# An antibody Fv against an acidic helical face of a methyltransferase-family domain

An aspartate on a helix of the target is the most distinctive residue of this site: in the starting model, the antibody's light chain meets both its side chain and its backbone. The target is the methylated-DNA-[protein]-cysteine S-methyltransferase DNA binding domain-containing protein of Terasakiispira papahanaumokuakeensis, and the sequence used may be one domain of it. Every structure and every effect on binding described here is predicted by computation, and none is measured.

Target sequence: MSPGLARLVEVLALLPPGRLMTYGELARQAALGSPRMSARLLGQLPDRERLPWWRIVNAQRRISEHGAQDEQHQRLAEEGLLPDTRGRYPISAFWP

Starting antibody Fv: VH: EVQLVESGGGLVQPDGSLRLSCAVSGYSVSDFARLNWIRQTPGKGLEWVASVDRDGETYYNPSVKGRITISRDGSKNTFYLQMNSLRAEDTAVYYCAKGGDSKRAGNFSVWGQGTLVTVSS VL: DIQLTQSPSSLSASVGDRVTITCRASKSVKRGGYPTLNWYQQKPGRAPKLLIYAHRLLKSGVPSRFSGSGSGTHFTLTISSLQPEDFATYYCQQGASYPWTFGQGTKVEIK

This is the structural model for those sequences.
């Protein structure tokens, strides 16, 4: 496991149910160089069932079309988070 | 891309038995949150029949009253519906379907093409 | 068991029309903080296709003219501008309580 991926896993482990983080903030918390790096490393997670990749959304507070967007929406709904009619998740859910 | 293909349908005598198969490609049958069978008739419409979840728990519509068993075989990337003591009301098109991406999703996100089961009188 | 009743059972409409289909549940379909109420489209000879899940979330790849709404026991599917490819039967389905159940369907025909 690369050092960057290890730091990202540690940050994800602290992100609680019902709370969100942007790719940019994930990158900052994990000391990664860019939001793109955090997105790439999210695709390399060792345990996608347990590690909360679904709690990471874009800077517009939306889910992009990354291939698993319906799974992401579903998992957030199960945590009590639904987007508004414009597809935006509530700003009050962002953590920390 | 995930694909599901049903097989094993056909004409069967009342009180007979039949095993339907759902072959899965593009994804491992062991990784689905839920695997499902749904049937459809002109008279009753769509009816959920059975599910198995990732942990191996099985769920059945009471209407099939213990005559039906769902199972899966990861080595063949296939899951099955064993139907026993078949009756005329079991005549339907049977679909296999992948559930949504969590065990609690409660929907059917990808469907096979269906296989017809006819229970003759 | 939760019974789902759709209305109307069938309708005829023209291309461009706004179409609304309702689904009424005999009990709440809320589970885990959201309604587990889904909508499917089925064309003749084809399997159903998921359009809407969690009562108002649009399945990826489904046109934005489709939308879902509702709460409690009353839900609607709306097609904002009917297209020729939207001829089909539409079903609601609940995943909140076993046995999971479907509505009886609504057939949409073009005039």

Numbering runs sequentially along each chain, not by an antibody convention. Antibody residues are labelled heavy-chain or light-chain.

The aspartate is the target's Asp70, in a helical stretch from Gln69 to Glu79 that is rich in acidic side chains. The loop residues Glu49, Gly80, Leu82 and Pro83 lie nearby. At the start, light-chain Tyr53, Lys59 and Ser60 gather around Asp70, while light-chain Arg56 and Leu57 cover Leu82 and Pro83. Light-chain Tyr34 and the heavy-chain CDR-H3 loop lie along the helix, and heavy-chain Arg54 pairs with Glu49. Each trial is compared with the parent, the best design up to that point.

## Trial 1: light-chain tyrosine 53 to arginine

Changing light-chain tyrosine 53 to arginine is predicted to be very harmful. This framework tyrosine hydrogen-bonds to the side chain and backbone of the target's Asp70 and packs against Asp70, His73 and Gln74. With arginine, the complex cannot be modelled with confidence. A positive charge might seem suited to an aspartate, but it probably cannot replace a rigid ring with a well-placed hydroxyl. The tyrosine stays.

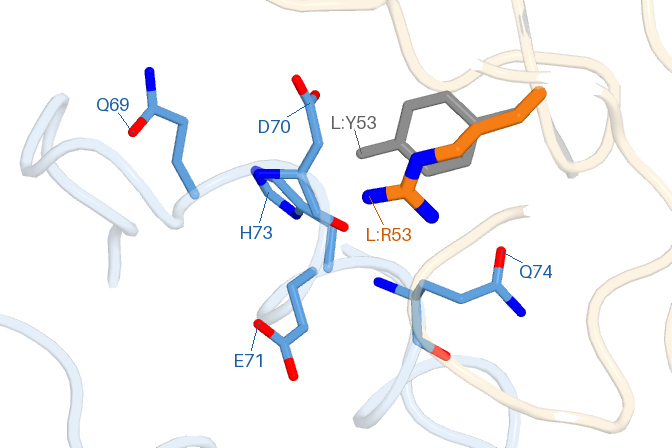
Light-chain tyrosine 53 (gray, old side chain) to arginine (orange, new side chain), laid onto the parent's pose, with target Gln69, Asp70, Glu71, His73 and Gln74 in blue. In every panel, a dashed line is a polar contact in that particular model; only those that persist from model to model count as bonds in the text.

## Trial 2: heavy-chain arginine 104 to tyrosine

Mutating heavy-chain arginine 104 to tyrosine leaves predicted affinity about level. The arginine, in CDR-H3, only grazes the target's Glu78, whereas the tyrosine packs against it. The closer contact brings no evident benefit, and the parent is unchanged.

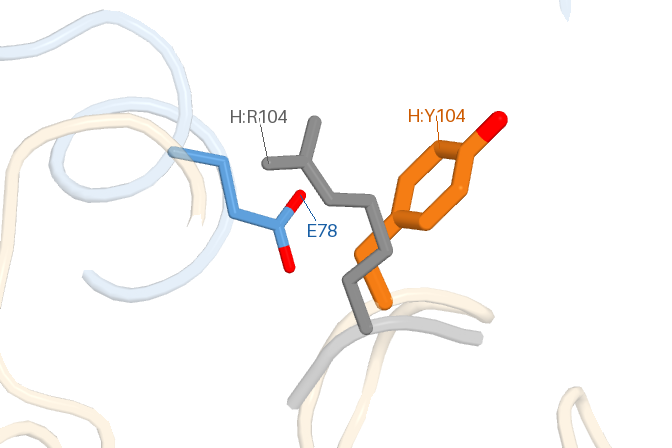
Heavy-chain arginine 104 to tyrosine, with target Glu78.

## Trial 3: heavy-chain aspartate 101 to asparagine, light-chain glycine 32 to arginine and histidine 55 to arginine

With heavy-chain aspartate 101 to asparagine, light-chain glycine 32 to arginine and light-chain histidine 55 to arginine, the antibody is predicted to bind far worse. In the parent, heavy-chain Asp101 rests against the target's like-charged Glu71, while light-chain Gly32 and His55 just brush Glu78 and Leu82, respectively. All three mutations shift the charge in a direction that should suit an acidic surface, yet no reliable binding mode emerges. The contacts do not show which is responsible, and none is kept.

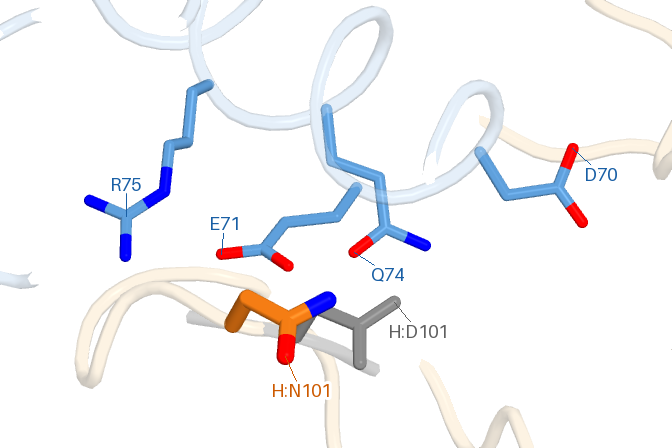
Heavy-chain aspartate 101 to asparagine, with target Asp70, Glu71, Gln74 and Arg75.

## Trial 4: heavy-chain alanine 33 to arginine

Changing heavy-chain alanine 33 to arginine is predicted to be helpful. The alanine, in CDR-H1, makes no lasting contact, but the arginine forms salt bridges with the target's Glu49 and Glu71. These probably outweigh its closeness to the positively charged target Arg75. Elsewhere, heavy-chain Arg104 now packs against Glu78, and heavy-chain Asp101 settles against Asp70 despite their shared charge. This design becomes the parent.

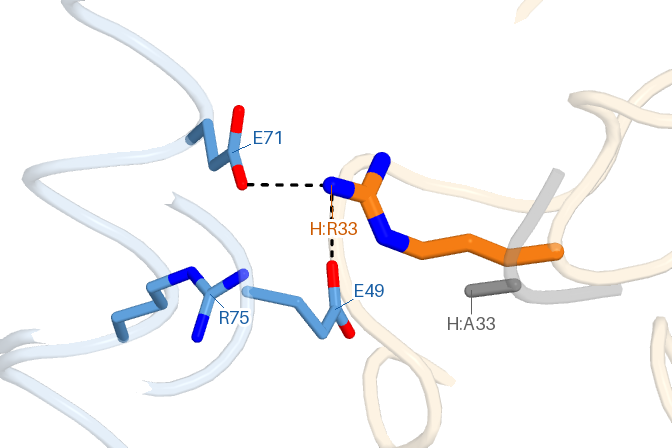
Heavy-chain alanine 33 to arginine, with target Glu49, Glu71 and Arg75.

## Trial 5: heavy-chain arginine 104 to asparagine

Heavy-chain arginine 104 to asparagine is predicted to be harmless. The shorter, neutral asparagine gives up the arginine's packing on the target's Glu78 and keeps only a glancing contact, which suggests that this packing contributes little. With nothing gained, the arginine remains.

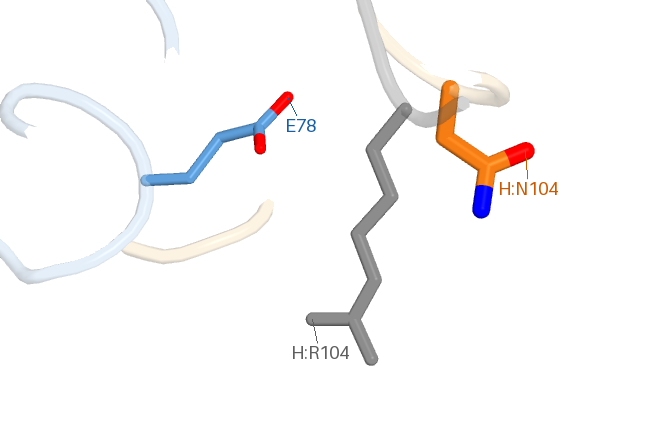
Heavy-chain arginine 104 to asparagine, with target Glu78.

## Trial 6: heavy-chain arginine 104 to serine, light-chain tyrosine 53 to phenylalanine and serine 60 to proline

When heavy-chain arginine 104 to serine joins light-chain tyrosine 53 to phenylalanine and light-chain serine 60 to proline, predicted affinity falls steeply. The variant has no dependable modelled pose. Phenylalanine lacks the hydroxyl that light-chain Tyr53 offers the target's Asp70. Light-chain Ser60 hydrogen-bonds to Gln69 and, through its backbone, to Asp70, and proline has no backbone NH to donate. Heavy-chain position 104 has been tolerant so far, so the light-chain mutations are the likelier causes, though none is isolated. All three are dropped.

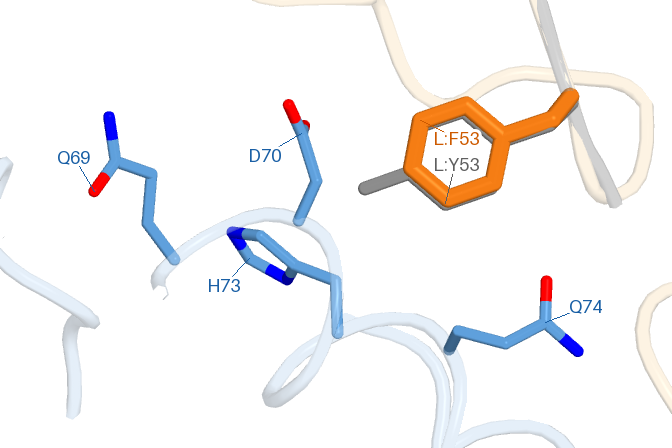
Light-chain tyrosine 53 to phenylalanine, laid onto the parent's pose, with target Gln69, Asp70, His73 and Gln74.

## Trial 7: light-chain tyrosine 34 to lysine

The variant carrying light-chain tyrosine 34 to lysine is predicted to bind worse. The CDR-L1 tyrosine hydrogen-bonds to the target's Gln74 and lies against Ala77 and Glu78. Lysine loses the bond and hardly reaches the other two, and heavy-chain Arg104 also stops packing on Glu78. A thin, flexible side chain seems to cover this surface poorly, even with a complementary charge. The parent stands.

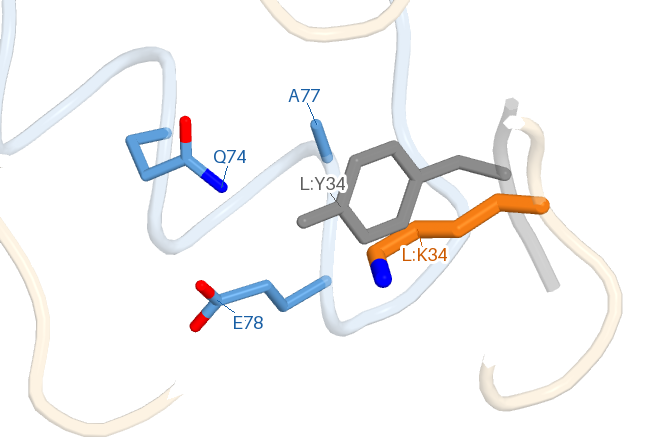
Light-chain tyrosine 34 to lysine, with target Gln74, Ala77 and Glu78.

## Trial 8: heavy-chain serine 102 to threonine

Predicted affinity rises with heavy-chain serine 102 to threonine. The CDR-H3 serine hydrogen-bonds to the target's Glu78, and threonine keeps that bond while also packing against Gln74 and Glu78. Its extra methyl group probably fills space against the helix without displacing the hydroxyl. Light-chain Ser60 gains packing on Gln69, and heavy-chain Asp101 no longer packs on Asp70. The threonine joins heavy-chain Arg33 in the new parent.

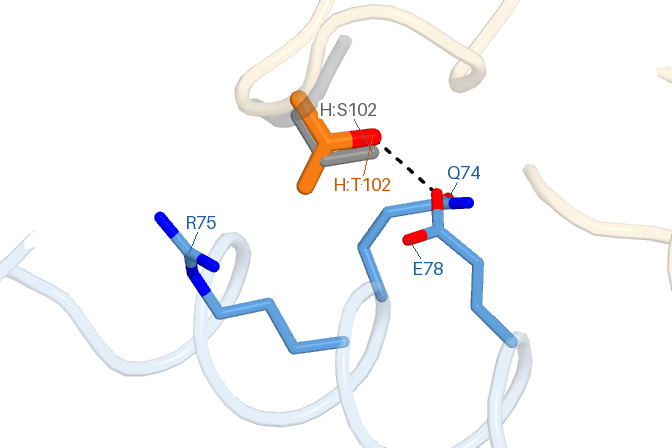
Heavy-chain serine 102 to threonine, with target Gln74, Arg75 and Glu78.

## Trial 9: light-chain tyrosine 53 to leucine

With light-chain tyrosine 53 to leucine, the design is predicted to bind much worse. Leucine still packs on the target's Gln74, but the hydrogen bonds to Asp70 disappear, along with the packing on Asp70 and His73. A shorter, purely nonpolar side chain appears to do only a small part of the tyrosine's job, and it is not kept.

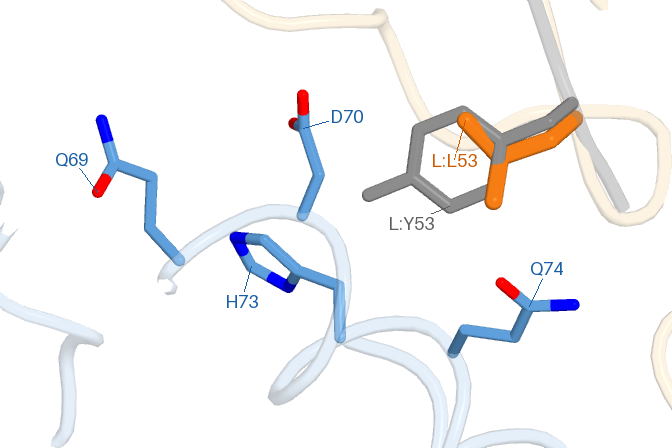
Light-chain tyrosine 53 to leucine, with target Gln69, Asp70, His73 and Gln74.

## Trial 10: light-chain tyrosine 34 to phenylalanine

Light-chain tyrosine 34 to phenylalanine makes little difference to predicted affinity. The hydrogen bond to the target's Gln74 goes with the hydroxyl, but the ring still lies against Ala77 and Glu78. Set beside the lysine variant, this suggests that the ring's packing matters more than the bond. The parent keeps its tyrosine.

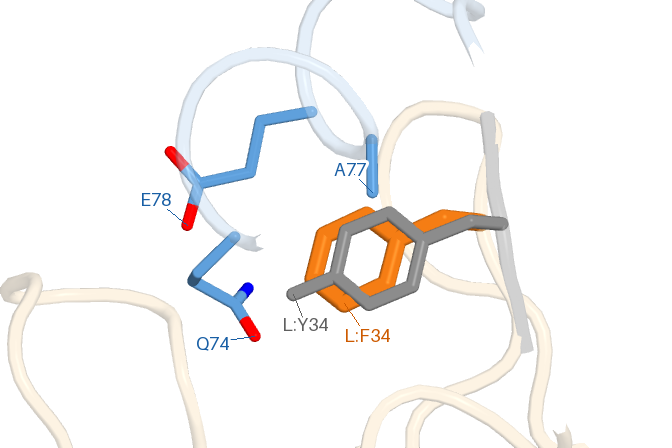
Light-chain tyrosine 34 to phenylalanine, with target Gln74, Ala77 and Glu78.

## Trial 11: light-chain tyrosine 34 to arginine

Mutating light-chain tyrosine 34 to arginine is predicted to be harmful. Arginine packs on the target's Glu78 without forming a salt bridge, and it loses both Ala77 and the hydrogen bond to Gln74. Since phenylalanine manages without that bond, poorer coverage of the helix is the likelier cause. The mutation is discarded.

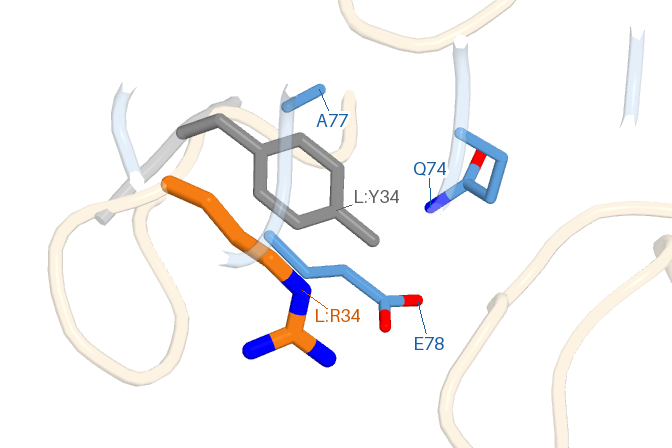
Light-chain tyrosine 34 to arginine, with target Gln74, Ala77 and Glu78.

## Trial 12: heavy-chain arginine 104 to aspartate

After heavy-chain arginine 104 to aspartate, the antibody is predicted to bind about as well as the parent. Packing on the target's Glu78 dwindles to a faint touch. Tolerance of a charge reversal near a glutamate suggests that this side chain sits at the rim of the interface. The parent is retained.

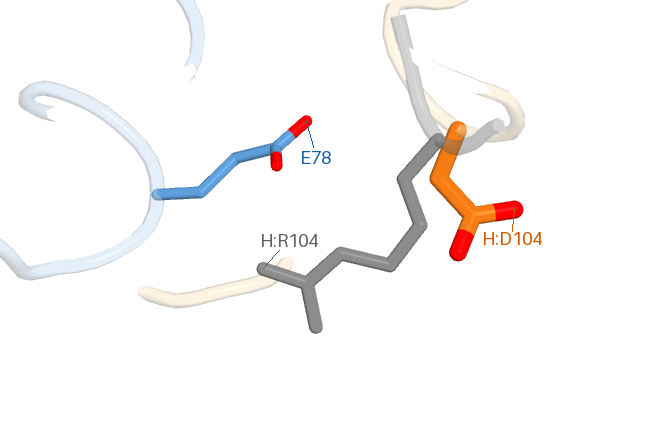
Heavy-chain arginine 104 to aspartate, with target Glu78.

## Trial 13: light-chain tyrosine 53 to isoleucine

Predicted affinity falls sharply with light-chain tyrosine 53 to isoleucine. Like leucine, isoleucine keeps only the packing on the target's Gln74 and loses Asp70 and His73. Light-chain Ser60 also stops packing on Gln69, and a new contact between heavy-chain Thr102 and Arg75 does not compensate. The missing ring and hydroxyl are again the probable cause, and the tyrosine stays.

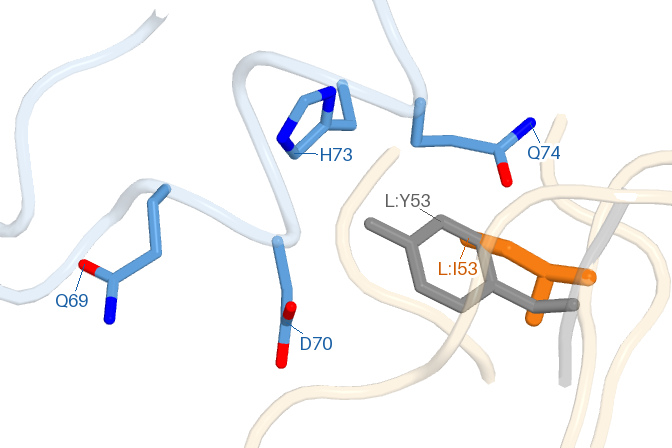
Light-chain tyrosine 53 to isoleucine, with target Gln69, Asp70, His73 and Gln74.

## Trial 14: heavy-chain arginine 54 to lysine, light-chain histidine 55 to phenylalanine and serine 60 to alanine

Together, heavy-chain arginine 54 to lysine, light-chain histidine 55 to phenylalanine and light-chain serine 60 to alanine are predicted to be harmless. The lysine, in CDR-H2, loses the salt bridge to the target's Glu49. The phenylalanine packs on Leu82, which the histidine only brushes. The alanine gives up the serine's side-chain hydrogen bonds to Gln69 and Asp70, but keeps the packing on Gln69 and the backbone bond to Asp70. Each effect may be small, or gains and losses may cancel. The set is not carried forward.

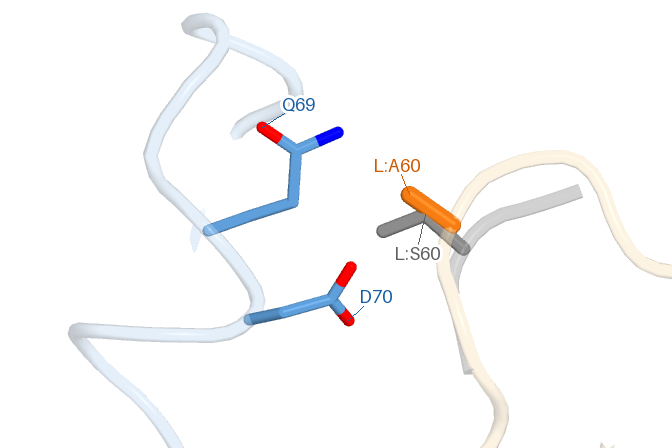
Light-chain serine 60 to alanine, with target Gln69 and Asp70.

## Trial 15: heavy-chain alanine 105 to leucine

Heavy-chain alanine 105 to leucine is predicted to be strongly harmful. The CDR-H3 alanine packs against the target's Gln74, and with leucine the antibody cannot be placed reliably. Heavy-chain Thr102 and light-chain Tyr34 and Tyr53 also meet Gln74, so there is probably no room for a larger side chain. The alanine is kept.

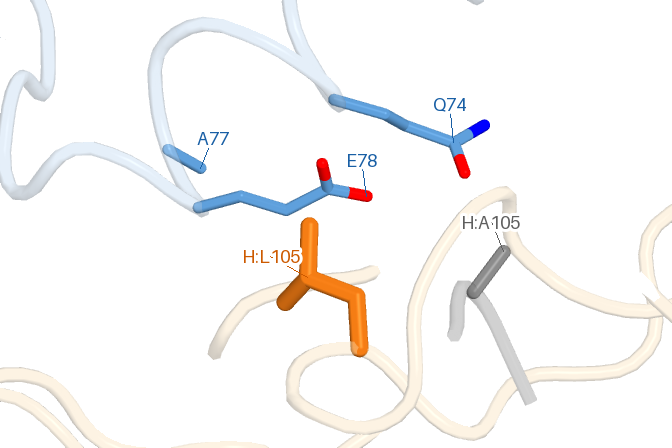
Heavy-chain alanine 105 to leucine, with target Gln74, Ala77 and Glu78.

## Trial 16: light-chain arginine 56 to aspartate

The design with light-chain arginine 56 to aspartate is predicted to bind far worse. This CDR-L2 arginine packs on the target's Leu82 and hydrogen-bonds to the backbone of Pro83, while the variant's pose is too uncertain to read. Aspartate probably offers too little nonpolar surface for Leu82, and it brings a negative charge to an already acidic site. It is not adopted.

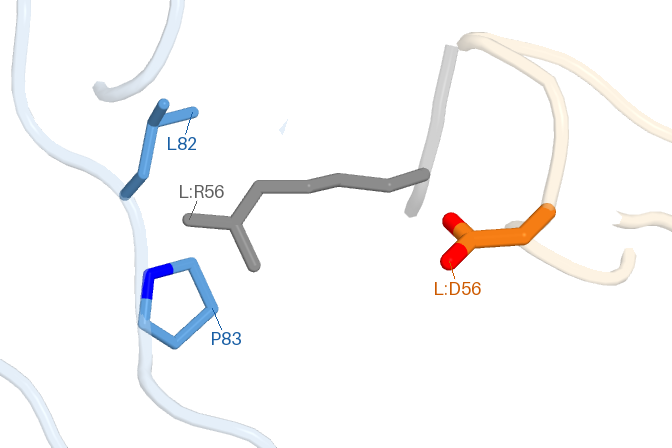
Light-chain arginine 56 to aspartate, with target Leu82 and Pro83.

## Trial 17: light-chain leucine 57 to tyrosine

Changing light-chain leucine 57 to tyrosine makes predicted affinity fall a long way. The leucine nestles against the target's His73, Leu82 and Pro83, where helix and loop meet. No trustworthy complex is modelled with tyrosine, whose longer, rigid side chain may not fit there. The parent is unchanged.

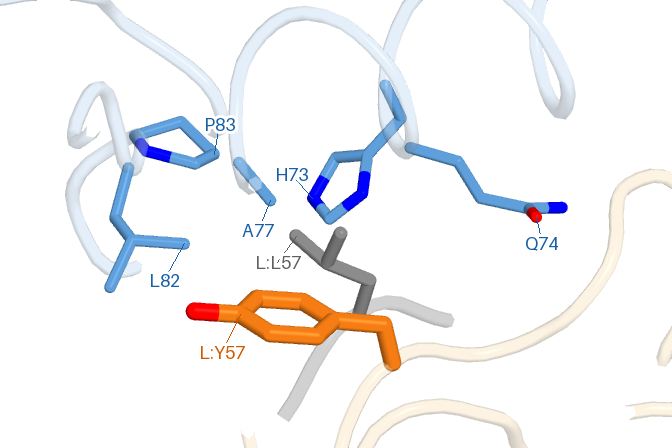
Light-chain leucine 57 to tyrosine, with target His73, Gln74, Ala77, Leu82 and Pro83.

## Trial 18: heavy-chain arginine 54 to lysine, light-chain glycine 33 to lysine and arginine 56 to isoleucine

Combining heavy-chain arginine 54 to lysine, light-chain glycine 33 to lysine and light-chain arginine 56 to isoleucine gives a design that is predicted to bind better. Heavy-chain Lys54 again loses the salt bridge to the target's Glu49. Light-chain Lys33 packs on Glu79 and Gly80, where the CDR-L1 glycine has no lasting contact. Light-chain Ile56 gives up the hydrogen bond to Pro83 but still packs on Leu82, which fits the idea that nonpolar contact matters there. Light-chain Leu57 loses its packing on Leu82, and heavy-chain Asp101 packs on Asp70 again. No single mutation can be credited, and all three are kept.

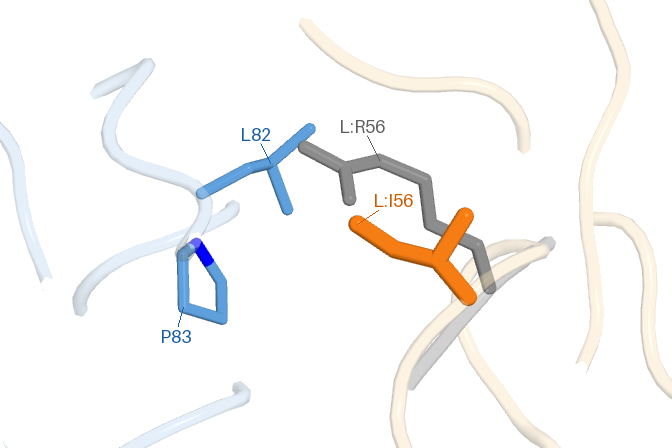
Light-chain arginine 56 to isoleucine, with target Leu82 and Pro83.

## The resulting design

The design from trial 18 is the best overall. It carries heavy-chain Arg33, Lys54 and Thr102 with light-chain Lys33 and Ile56. Its interface is modelled with confidence, and it is predicted to bind far better than the starting antibody.

Final antibody Fv: VH: EVQLVESGGGLVQPDGSLRLSCAVSGYSVSDFRRLNWIRQTPGKGLEWVASVDKDGETYYNPSVKGRITISRDGSKNTFYLQMNSLRAEDTAVYYCAKGGDTKRAGNFSVWGQGTLVTVSS VL: DIQLTQSPSSLSASVGDRVTITCRASKSVKRGKYPTLNWYQQKPGRAPKLLIYAHILLKSGVPSRFSGSGSGTHFTLTISSLQPEDFATYYCQQGASYPWTFGQGTKVEIK

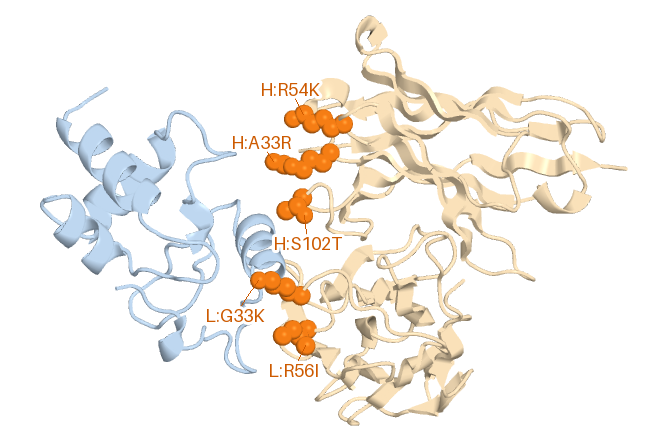
The whole final complex, with the target pale blue, the antibody pale orange and the side chains that differ from the start as orange spheres.

## What this target wants from a binder

The predictions favor a tyrosine at light-chain position 53, hydrogen-bonded to the target's Asp70 and packed against His73 and Gln74. Arginine, leucine and isoleucine are all predicted to be very harmful there, while phenylalanine is never tested alone. Light-chain Lys59, never mutated, and the backbone of light-chain position 60 complete the contacts with Asp70.

Along the helix, the predictions favor an aromatic ring at light-chain position 34, threonine at heavy-chain position 102 and the small alanine at heavy-chain position 105. At the loop, they favor leucine at light-chain position 57, and arginine or, alongside other mutations, isoleucine at light-chain position 56. Heavy-chain position 104 accepts very different side chains.

Positive charge is favored where it reaches partners, as heavy-chain Arg33 does with Glu49 and Glu71. Light-chain Lys33 extends the interface to Glu79 and Gly80, though its own contribution is unknown. The predictions argue against trading either interface tyrosine for a basic residue, adding bulk at heavy-chain position 105 or light-chain position 57, and placing an aspartate against the target's Leu82.